# Designing a minibinder for V-type ATP synthase subunit F

The target is V-type ATP synthase subunit F from the Parcubacteria group.

Target sequence: MKLAILGSQNSTLGFKAIGFDVFSDLTKINLDDYGILFIAEDWAEKFYKEINEISTRTLPAIITLPTAQGATKESLKNLKKIIEKAVGSDILKLE

Starting binder: SSPDEELKKIMEEIEEKVEKGEKPTDEQLERFLKLMFKAKDGKDVAVELYLEVAGDEKAAEKLREAIFKMVKEGNPKLAQILASIFFYALQ

Structure prediction before any mutation:
């Protein structure tokens, strides 16, 4: 199964570089292909009813992504450590 | 207190748990995510994280496997945090 993200083209296109399928139109998504669908918060608000219907299915899992401002560089180091401990691997290659 | 100060505090709490071999609670992770998005300079940090993965297919594959594992094991909050960092980097 695959990962998908739904949102504006500008904010989501770079997810292709990490192996996600990228969509800006909910009607283009074949839901049977995906285990997880990430949805930009503003898209989730816009398509509230459609997403509620999708969420009654076993798959995909629906995860909304909030708008954010950011963290410090020292925070990046600590965030990486927390994630790596939680998942049991060194998937983020920070110096 | 400022968002930057609160972020440092929640990160210290989470680091303490991780050093003890404990997992942060969902409440701690949710608060961490909210504060991370309010702090100064976080966009540059998010971009650095994205580039580490996007420039390395092995890292990208491990990332996708980790995301599926987080969700399968009942930890979708952690998957949300990780994806939100990359989403922020690309905005």
């Amino acid at each position: 199964m695959k990962l998908a993200i739904l949102g504006s083209q500008n904010s989501t296109l770079g997810f292709k570089a990490i192996g996600f399928d990228v969509f800006s139109d909910l009607t283009k998504i074949n839901l049977d292909d995906y285990g997880i669908l990430f949805i930009a918060e503003d898209w989730a608000e816009k398509f509230y009813k459609e997403i509620n219907e999708i969420s009654t299915r076993t798959l995909p899992a629906i995860i909304t992504l909030p708008t954010a401002q950011g963290a410090t560089k020292e925070s990046l180091k600590n965030l990486k450590k927390i994630i790596e401990k939680a998942v049991g691997s060194d998937i983020l290659k920070l110096e | 207190s400022s968002p930057d100060e609160e972020l440092k505090k929640i990160m210290e709490e989470i680091e303490e748990k991780v050093e003890k071999g404990e997992k942060p609670t969902d409440e701690q992770l949710e608060r961490f995510l909210k504060l991370m998005f309010k702090a100064k300079d976080g966009k540059d940090v998010a971009v650095e994280l994205y580039l580490e993965v996007a420039g390395d297919e092995k890292a990208a594959e491990k990332l996708r496997e980790a995301i599926f594992k987080m969700v399968k094991e009942g930890n979708p909050k952690l998957a949300q945090i990780l994806a939100s960092i990359f989403f922020y980097a690309l905005q």

None of these binders was made or tested, so every structure and binding effect below is a prediction.

## Binder helices 4 and 5 and their neighbors

The first candidate combined M11T, F68M, Q80Y and Q91I. F68 had packed against target M1, K2, L3, G35 and I36, while Q80 touched target I63 and hydrogen-bonded to the backbone of T64. Q91 grazed the target, and M11 made no steady contact. The result was a large predicted loss. No reliable pose emerged, and no single mutation could be blamed.

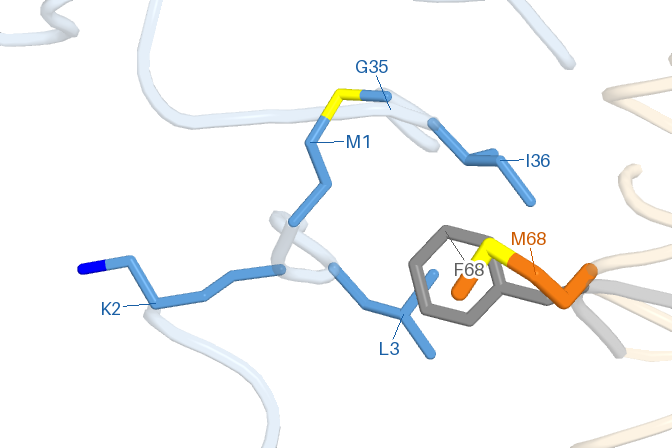
F68M laid onto the earlier pose beside target M1, K2, L3, G35 and I36, with the old side chain gray, the new one orange and target residues blue. In every panel, a dashed line is a polar contact in that particular model; some don't hold up in repeat predictions, and the text doesn't count them.

Next came F37N and A79F. F37 had rested on target P66, and A79 brushed target F38 and I63. This pair ranked far worse, with no dependable pose. A phenylalanine may not fit where the small alanine sat.

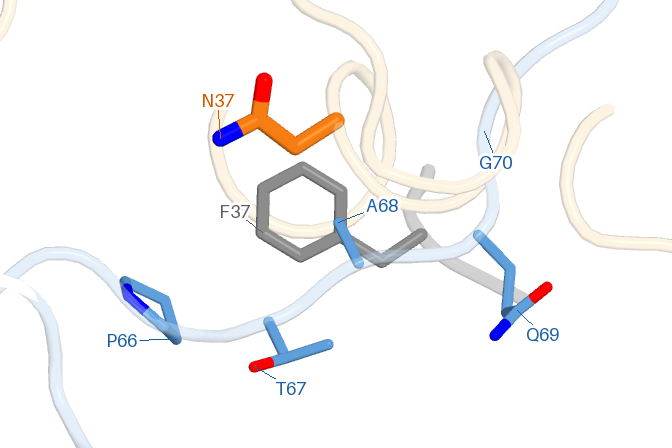
F37N on the earlier pose, near target P66, T67 and A68.

K23L changed a loop residue with no steady target contact, and I67L changed one lying against target L3 and F38. The candidate came out ahead in the prediction and became the current lead. L67 now met target F20 and F38, while L23 stayed off the target. Leucine's branching might suit this hydrophobic patch, though the two mutations were not separated.

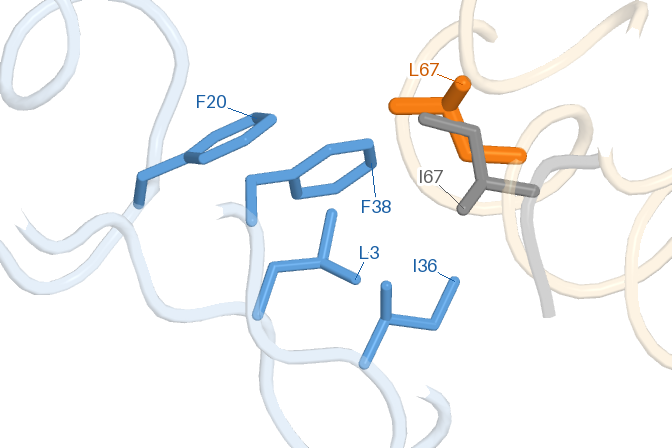
I67L among target L3, F20, I36 and F38.

R64W and V71F both introduced aromatic rings. R64 had packed on target L3 and G19 and hydrogen-bonded to the backbone of I18, and V71 touched target I36. The modelled interface deteriorated sharply, leaving no credible pose. Losing arginine's hydrogen bond or crowding the surface could explain it.

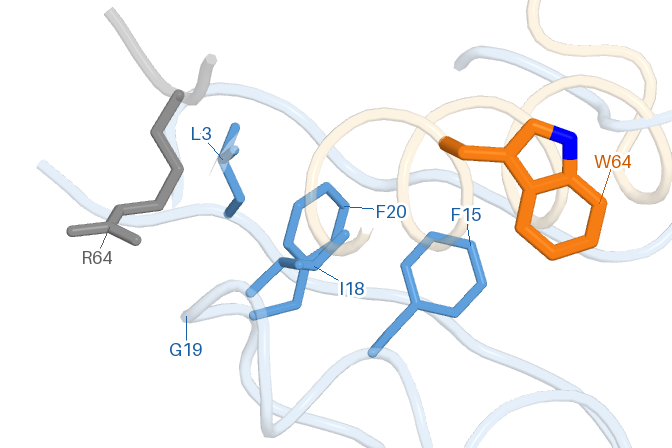
R64W on the earlier pose, beside target L3, I18 and G19.

Q80Y was then paired with L90A, altering the residue bonded to target T64 and a leucine covering target G14 and F15. The candidate ranked worse. In a shifted pose, Y80 spread over target I63 through P66, L76 and L79, but the hydrogen bond was gone. A90 reached only target S11, and L67 lost target F38. The broader tyrosine contact apparently did not repay these losses.

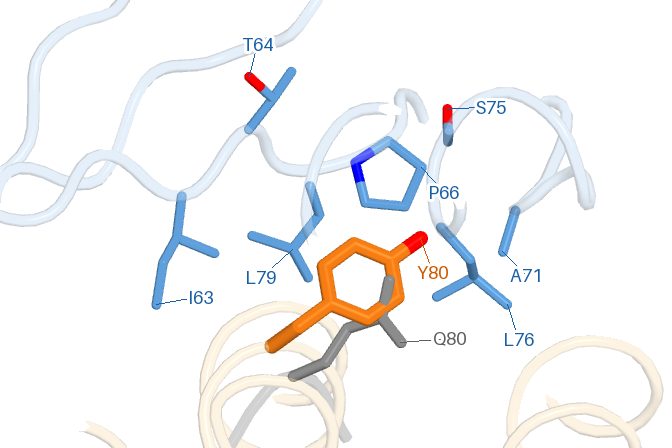
Q80Y near target I63, T64, P66, L76 and L79, with the old binder laid onto the new pose.

Another candidate carried E15K, R64V, L67F and F87L. E15 had formed a salt bridge with target K81, R64 bonded to target I18, and L67 sat on target F20 and F38. F87 covered target S11, F15, A40 and L65. The set fell far behind in the prediction and yielded no trustworthy pose. Putting a positive charge opposite a lysine and removing arginine's hydrogen bond were both plausible costs.

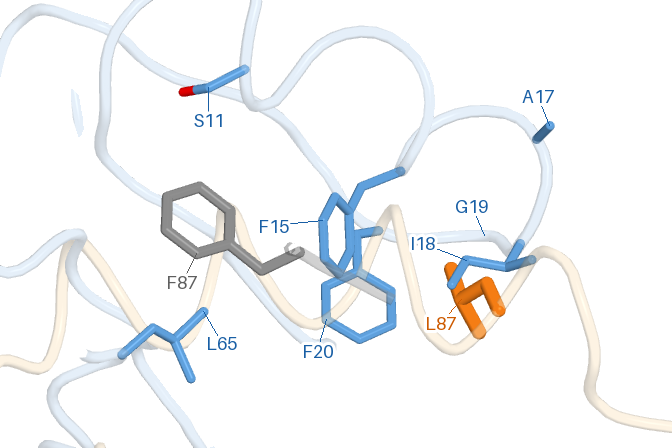
F87L on the earlier pose, near target S11, F15 and L65.

K38L, L49I, F68Y and L90T followed. K38 had skimmed target G70, and L49 touched target L92 and L94. F68 lay on the patch around target M1, and L90 on target G14 and F15. This was a predicted loss. L38 and I49 made no steady contacts, Y68 let go of target K2 and L3, and T90 only grazed its surroundings. As with alanine, a shorter residue at 90 may have left target F15 poorly covered.

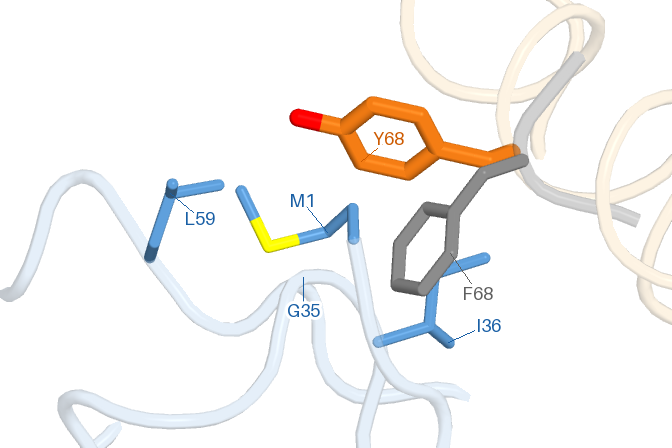
F68Y beside target M1, G35 and I36, with the old binder laid onto the new pose.

F32Q and A83M replaced residues touching target S75 and F38, respectively. The ranking hardly moved, and the lead stayed. Q32 hydrogen-bonded to target N78, and M83 reached target F15, F20, F38 and L65. There seemed to be room for a flexible side chain at 83, but the added contacts brought the pair no advantage.

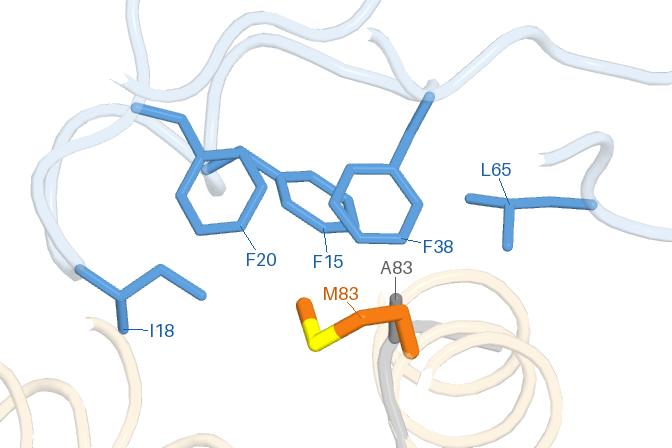
A83M among target F15, F20, F38 and L65.

## The junction of binder helices 4 and 5

K69N, N75R, P76I and L78G came together. K69 had packed on target V87 and hydrogen-bonded to its backbone, while N75 had no steady partner. P76 grazed target I63, and L78 touched target I82. The modelled interface improved, and all four mutations entered the current lead. The pose shifted and I76 settled against target I63, while the other three made no steady contact. Isoleucine's hydrophobic reach may have helped, but its share of the gain was not isolated.

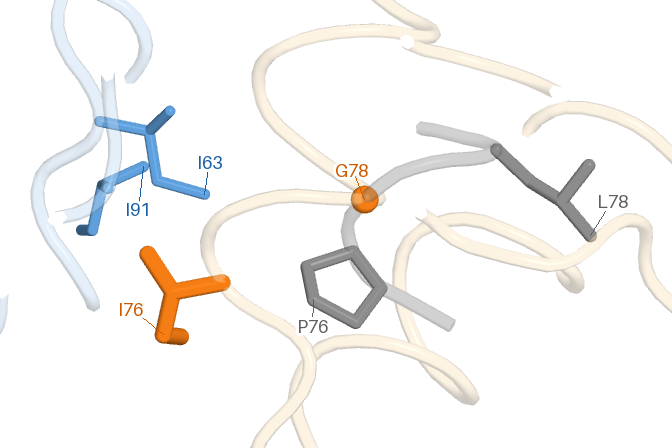
P76I and L78G with target I63 and I91, the old binder laid onto the new pose.

## The hydrophobic face around target L3 and F15

R64F and F87H changed the arginine bonded to target I18 and the ring resting on target S11, F15, A40, L65 and P66. The predicted loss was large. In a shifted pose, F64 kept nearby packing but could not make the hydrogen bond. H87 bonded to the backbone of target P66 but left S11 and A40, and binder A60 and L67 also lost contacts. Polar histidine may be a poor match for this largely oily pocket, though R64F alone could have been responsible.

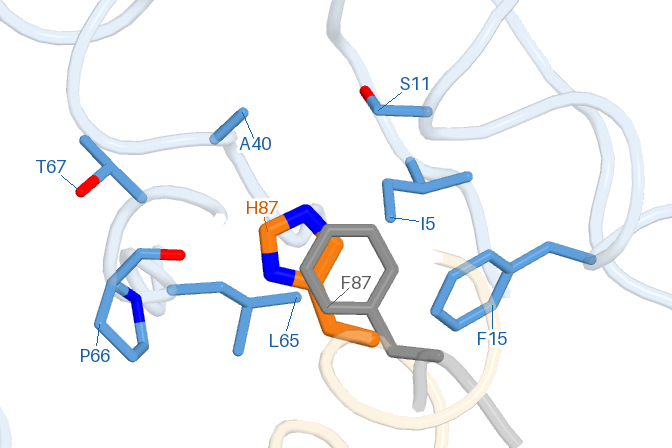
F87H near target F15, L65 and P66.

F68Y returned alongside K34L. F68 still spanned target M1 through L3, G35 and I36, whereas K34 had no steady contact. The candidate ranked level with the lead. The pose moved, Y68 kept only target M1, and L34 found target L92. L67 picked up target L3, perhaps compensating for the retreat at 68.

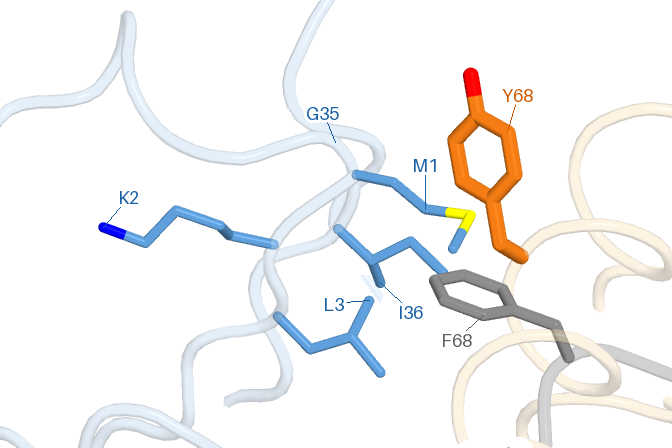
F68Y with target M1, K2, L3, G35 and I36.

F68W enlarged that same ring, while F86L trimmed one that lay on target F15 and I18. The prediction was essentially unchanged. In an adjusted pose, W68 touched target M1, G35, I36 and L59, L86 kept F15, and L67 again gained L3. This region appeared able to rearrange around different side chains.

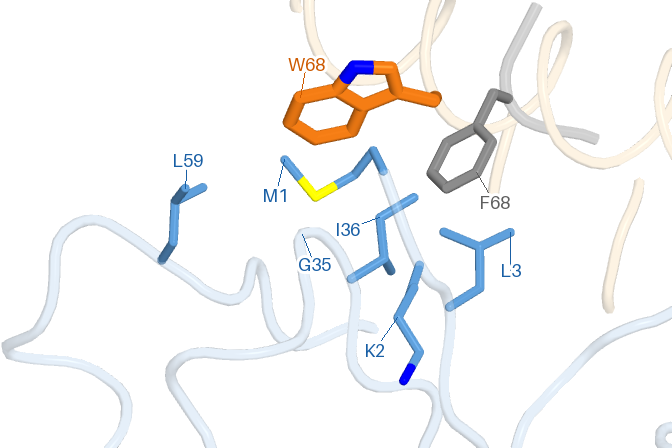
F68W near target M1, G35, I36 and L59.

## The flanks at target I18 and I63

V53I and A79S were small changes to a valine on target I18 and an alanine barely reaching target F38 and I63. The candidate ranked far worse and had no reliable pose. Isoleucine may have crowded target I18. Alternatively, since A79F also accompanied a large loss, position 79 may tolerate neither bulk nor polarity.

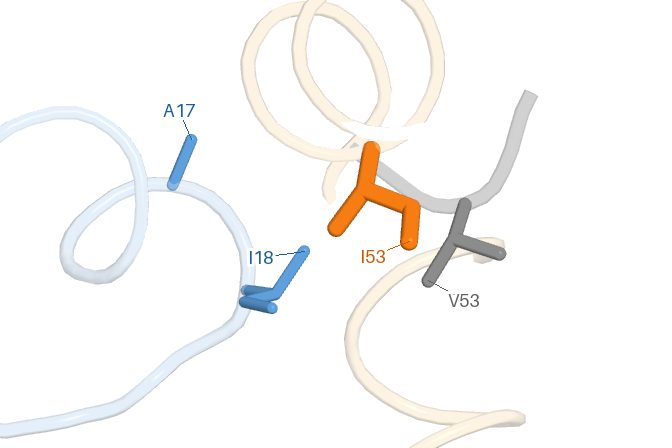
V53I on the earlier pose, beside target A17 and I18.

V53A, K77D, Q80F and Y88W were combined next. V53 had touched target I18, Q80 bonded to target T64, Y88 rested on target A68, and K77 had no steady partner. They came out behind in the prediction. The pose shifted, and F80 packed on target I63, L65, P66 and I82 without the hydrogen bond. A53 only brushed the target, D77 and W88 made no steady contact, and F68 lost much of its patch. As with tyrosine, a ring at 80 may have traded a positioning bond for less useful packing.

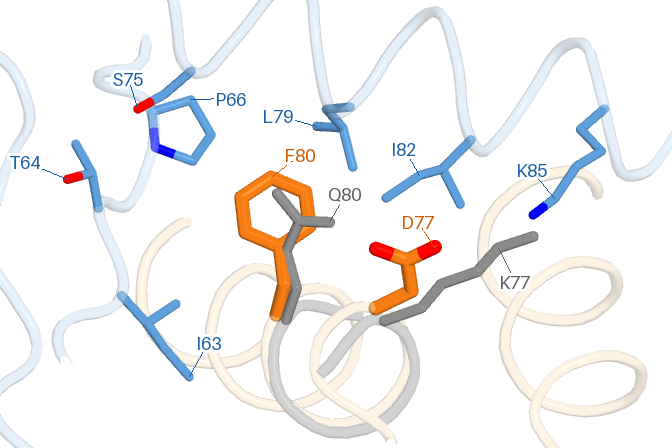
Q80F and K77D with target I63, T64, P66 and I82, the old binder laid onto the new pose.

## The central strands and the pocket at target L65

V71A shortened a residue on target I36, and A83V enlarged one on target F38 and L65. The modelled interface deteriorated. A71 still touched I36 and V83 added target F15, but the pose shifted and F86 lost target I18. Since methionine had been tolerated at 83, valine's branching near the backbone, or thinner packing at 71, seemed likelier causes than size at 83.

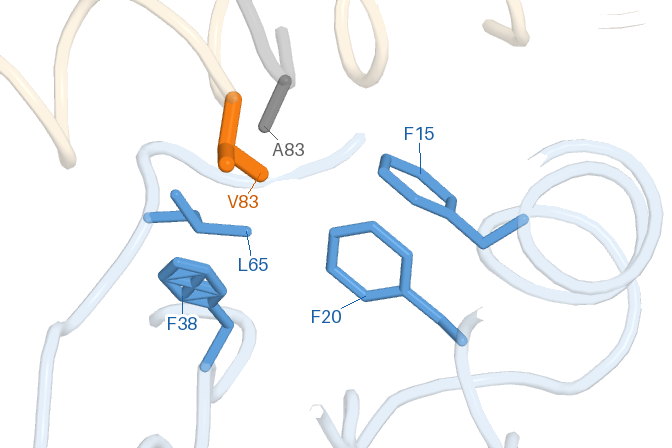
A83V among target F15, F20, F38 and L65.

F68V and F87Y altered the rings on the target's M1 patch and in its F15 and L65 pocket. The pair brought neither a predicted gain nor a loss. With the pose shifted, V68 kept only target M1 and L67 took up L3. Y87 held target S11, F15, L65 and P66. This suggested that 68 need not be aromatic, and that tyrosine preserves most of the packing at 87.

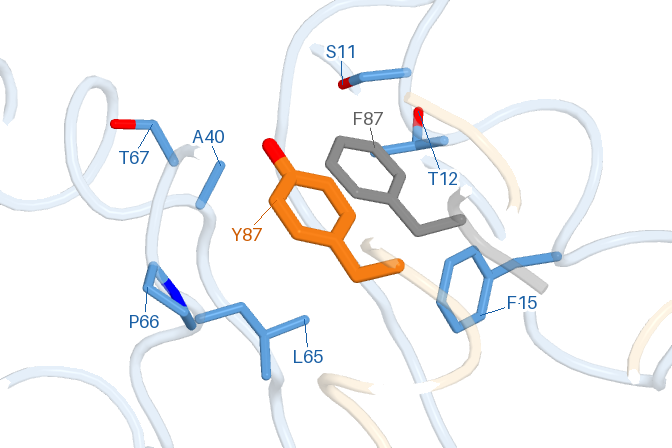
F87Y near target S11, F15, L65 and P66.

F37M changed a residue that by now had no steady contact, and L67I restored the original side chain where leucine met target F20 and F38. The ranking was about the same. The pose shifted, M37 stayed off the target, and I67 returned to target L3 and F38. That weakened the case that leucine alone had produced the earlier gain.

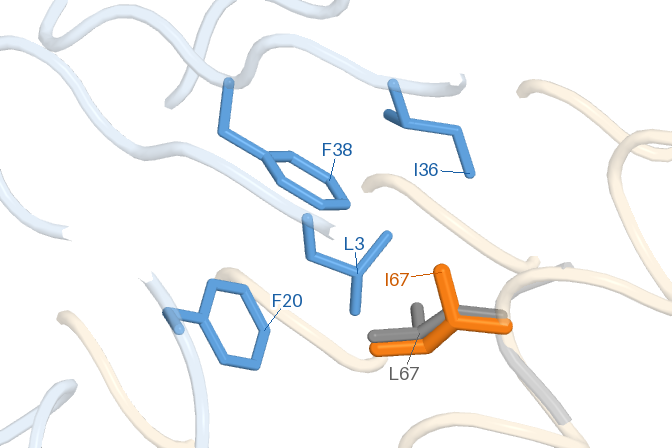
L67I among target L3, F20, I36 and F38.

## The rim near target P66 and A68

F37W enlarged that unengaged ring, and V53A shortened the valine on target I18. The candidate tied with the lead in the prediction. In a shifted pose, W37 reached target P66 and A68, while A53 only skimmed A17 and I18. Either the effects cancelled or neither mattered much.

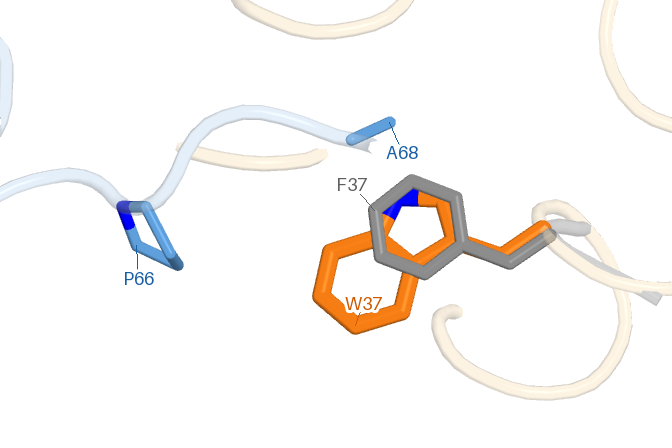
F37W beside target P66 and A68, with the old binder laid onto the new pose.

F37A removed the same ring, while Y88I replaced the tyrosine on target A68. The ranking held steady. The pose moved, bringing A37 to target I83 and I88 to target L79 and I82. Both positions seemed adaptable, making A79F the likelier culprit in the earlier pairing with F37N.

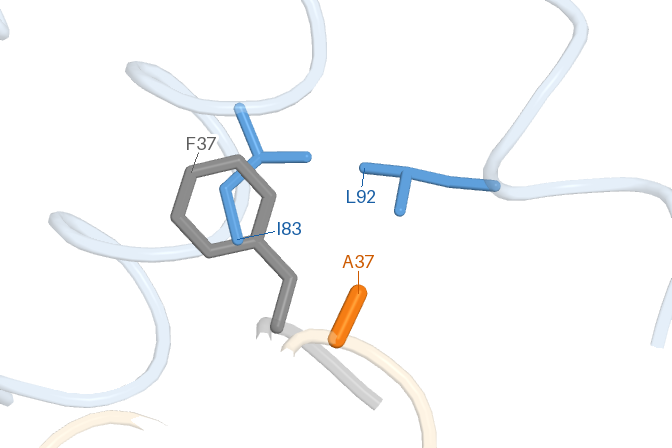
F37A with target I83 and L92, the old binder laid onto the new pose.

## What this target wants

The best design carried K23L, I67L, K69N, N75R, P76I and L78G. It ranked far better than the start, with a confidently predicted interface.

Final binder: SSPDEELKKIMEEIEEKVEKGELPTDEQLERFLKLMFKAKDGKDVAVELYLEVAGDEKAAEKLREALFNMVKEGRIKGAQILASIFFYALQ

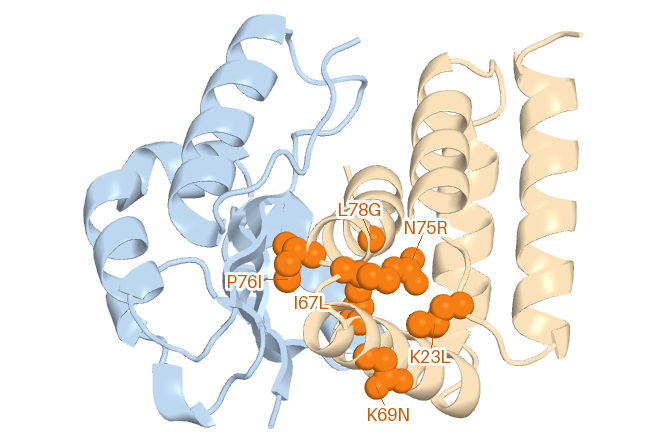
The final complex, with the target pale blue, the binder pale orange and the changed side chains as orange spheres.

The predictions favor a hydrophobic face on binder helices 4 and 5, held by hydrogen bonds to the target's backbone. Binder R64 bonds to target I18 and Q80 to T64, and every candidate replacing either ranked worse. Binder Y50 and Q91 add bonds to target G14 and S11, though these were less explored.

For packing, the predictions favor leucine or isoleucine at binder 67 against target F38, valine at 71 against I36, and isoleucine at 76 against I63. Around target F15 and L65, they favor alanine or methionine at binder 83, phenylalanine or tyrosine at 87, and leucine at 90. Binder 37, 68, 86 and 88 accepted other hydrophobic side chains in some combinations.

The changes to avoid are rings in place of R64 or Q80, shorter residues at 90, and bulk or polarity at 79. Because mutations always came in groups, these preferences remain inferences, and extra contacts alone did not guarantee a predicted gain.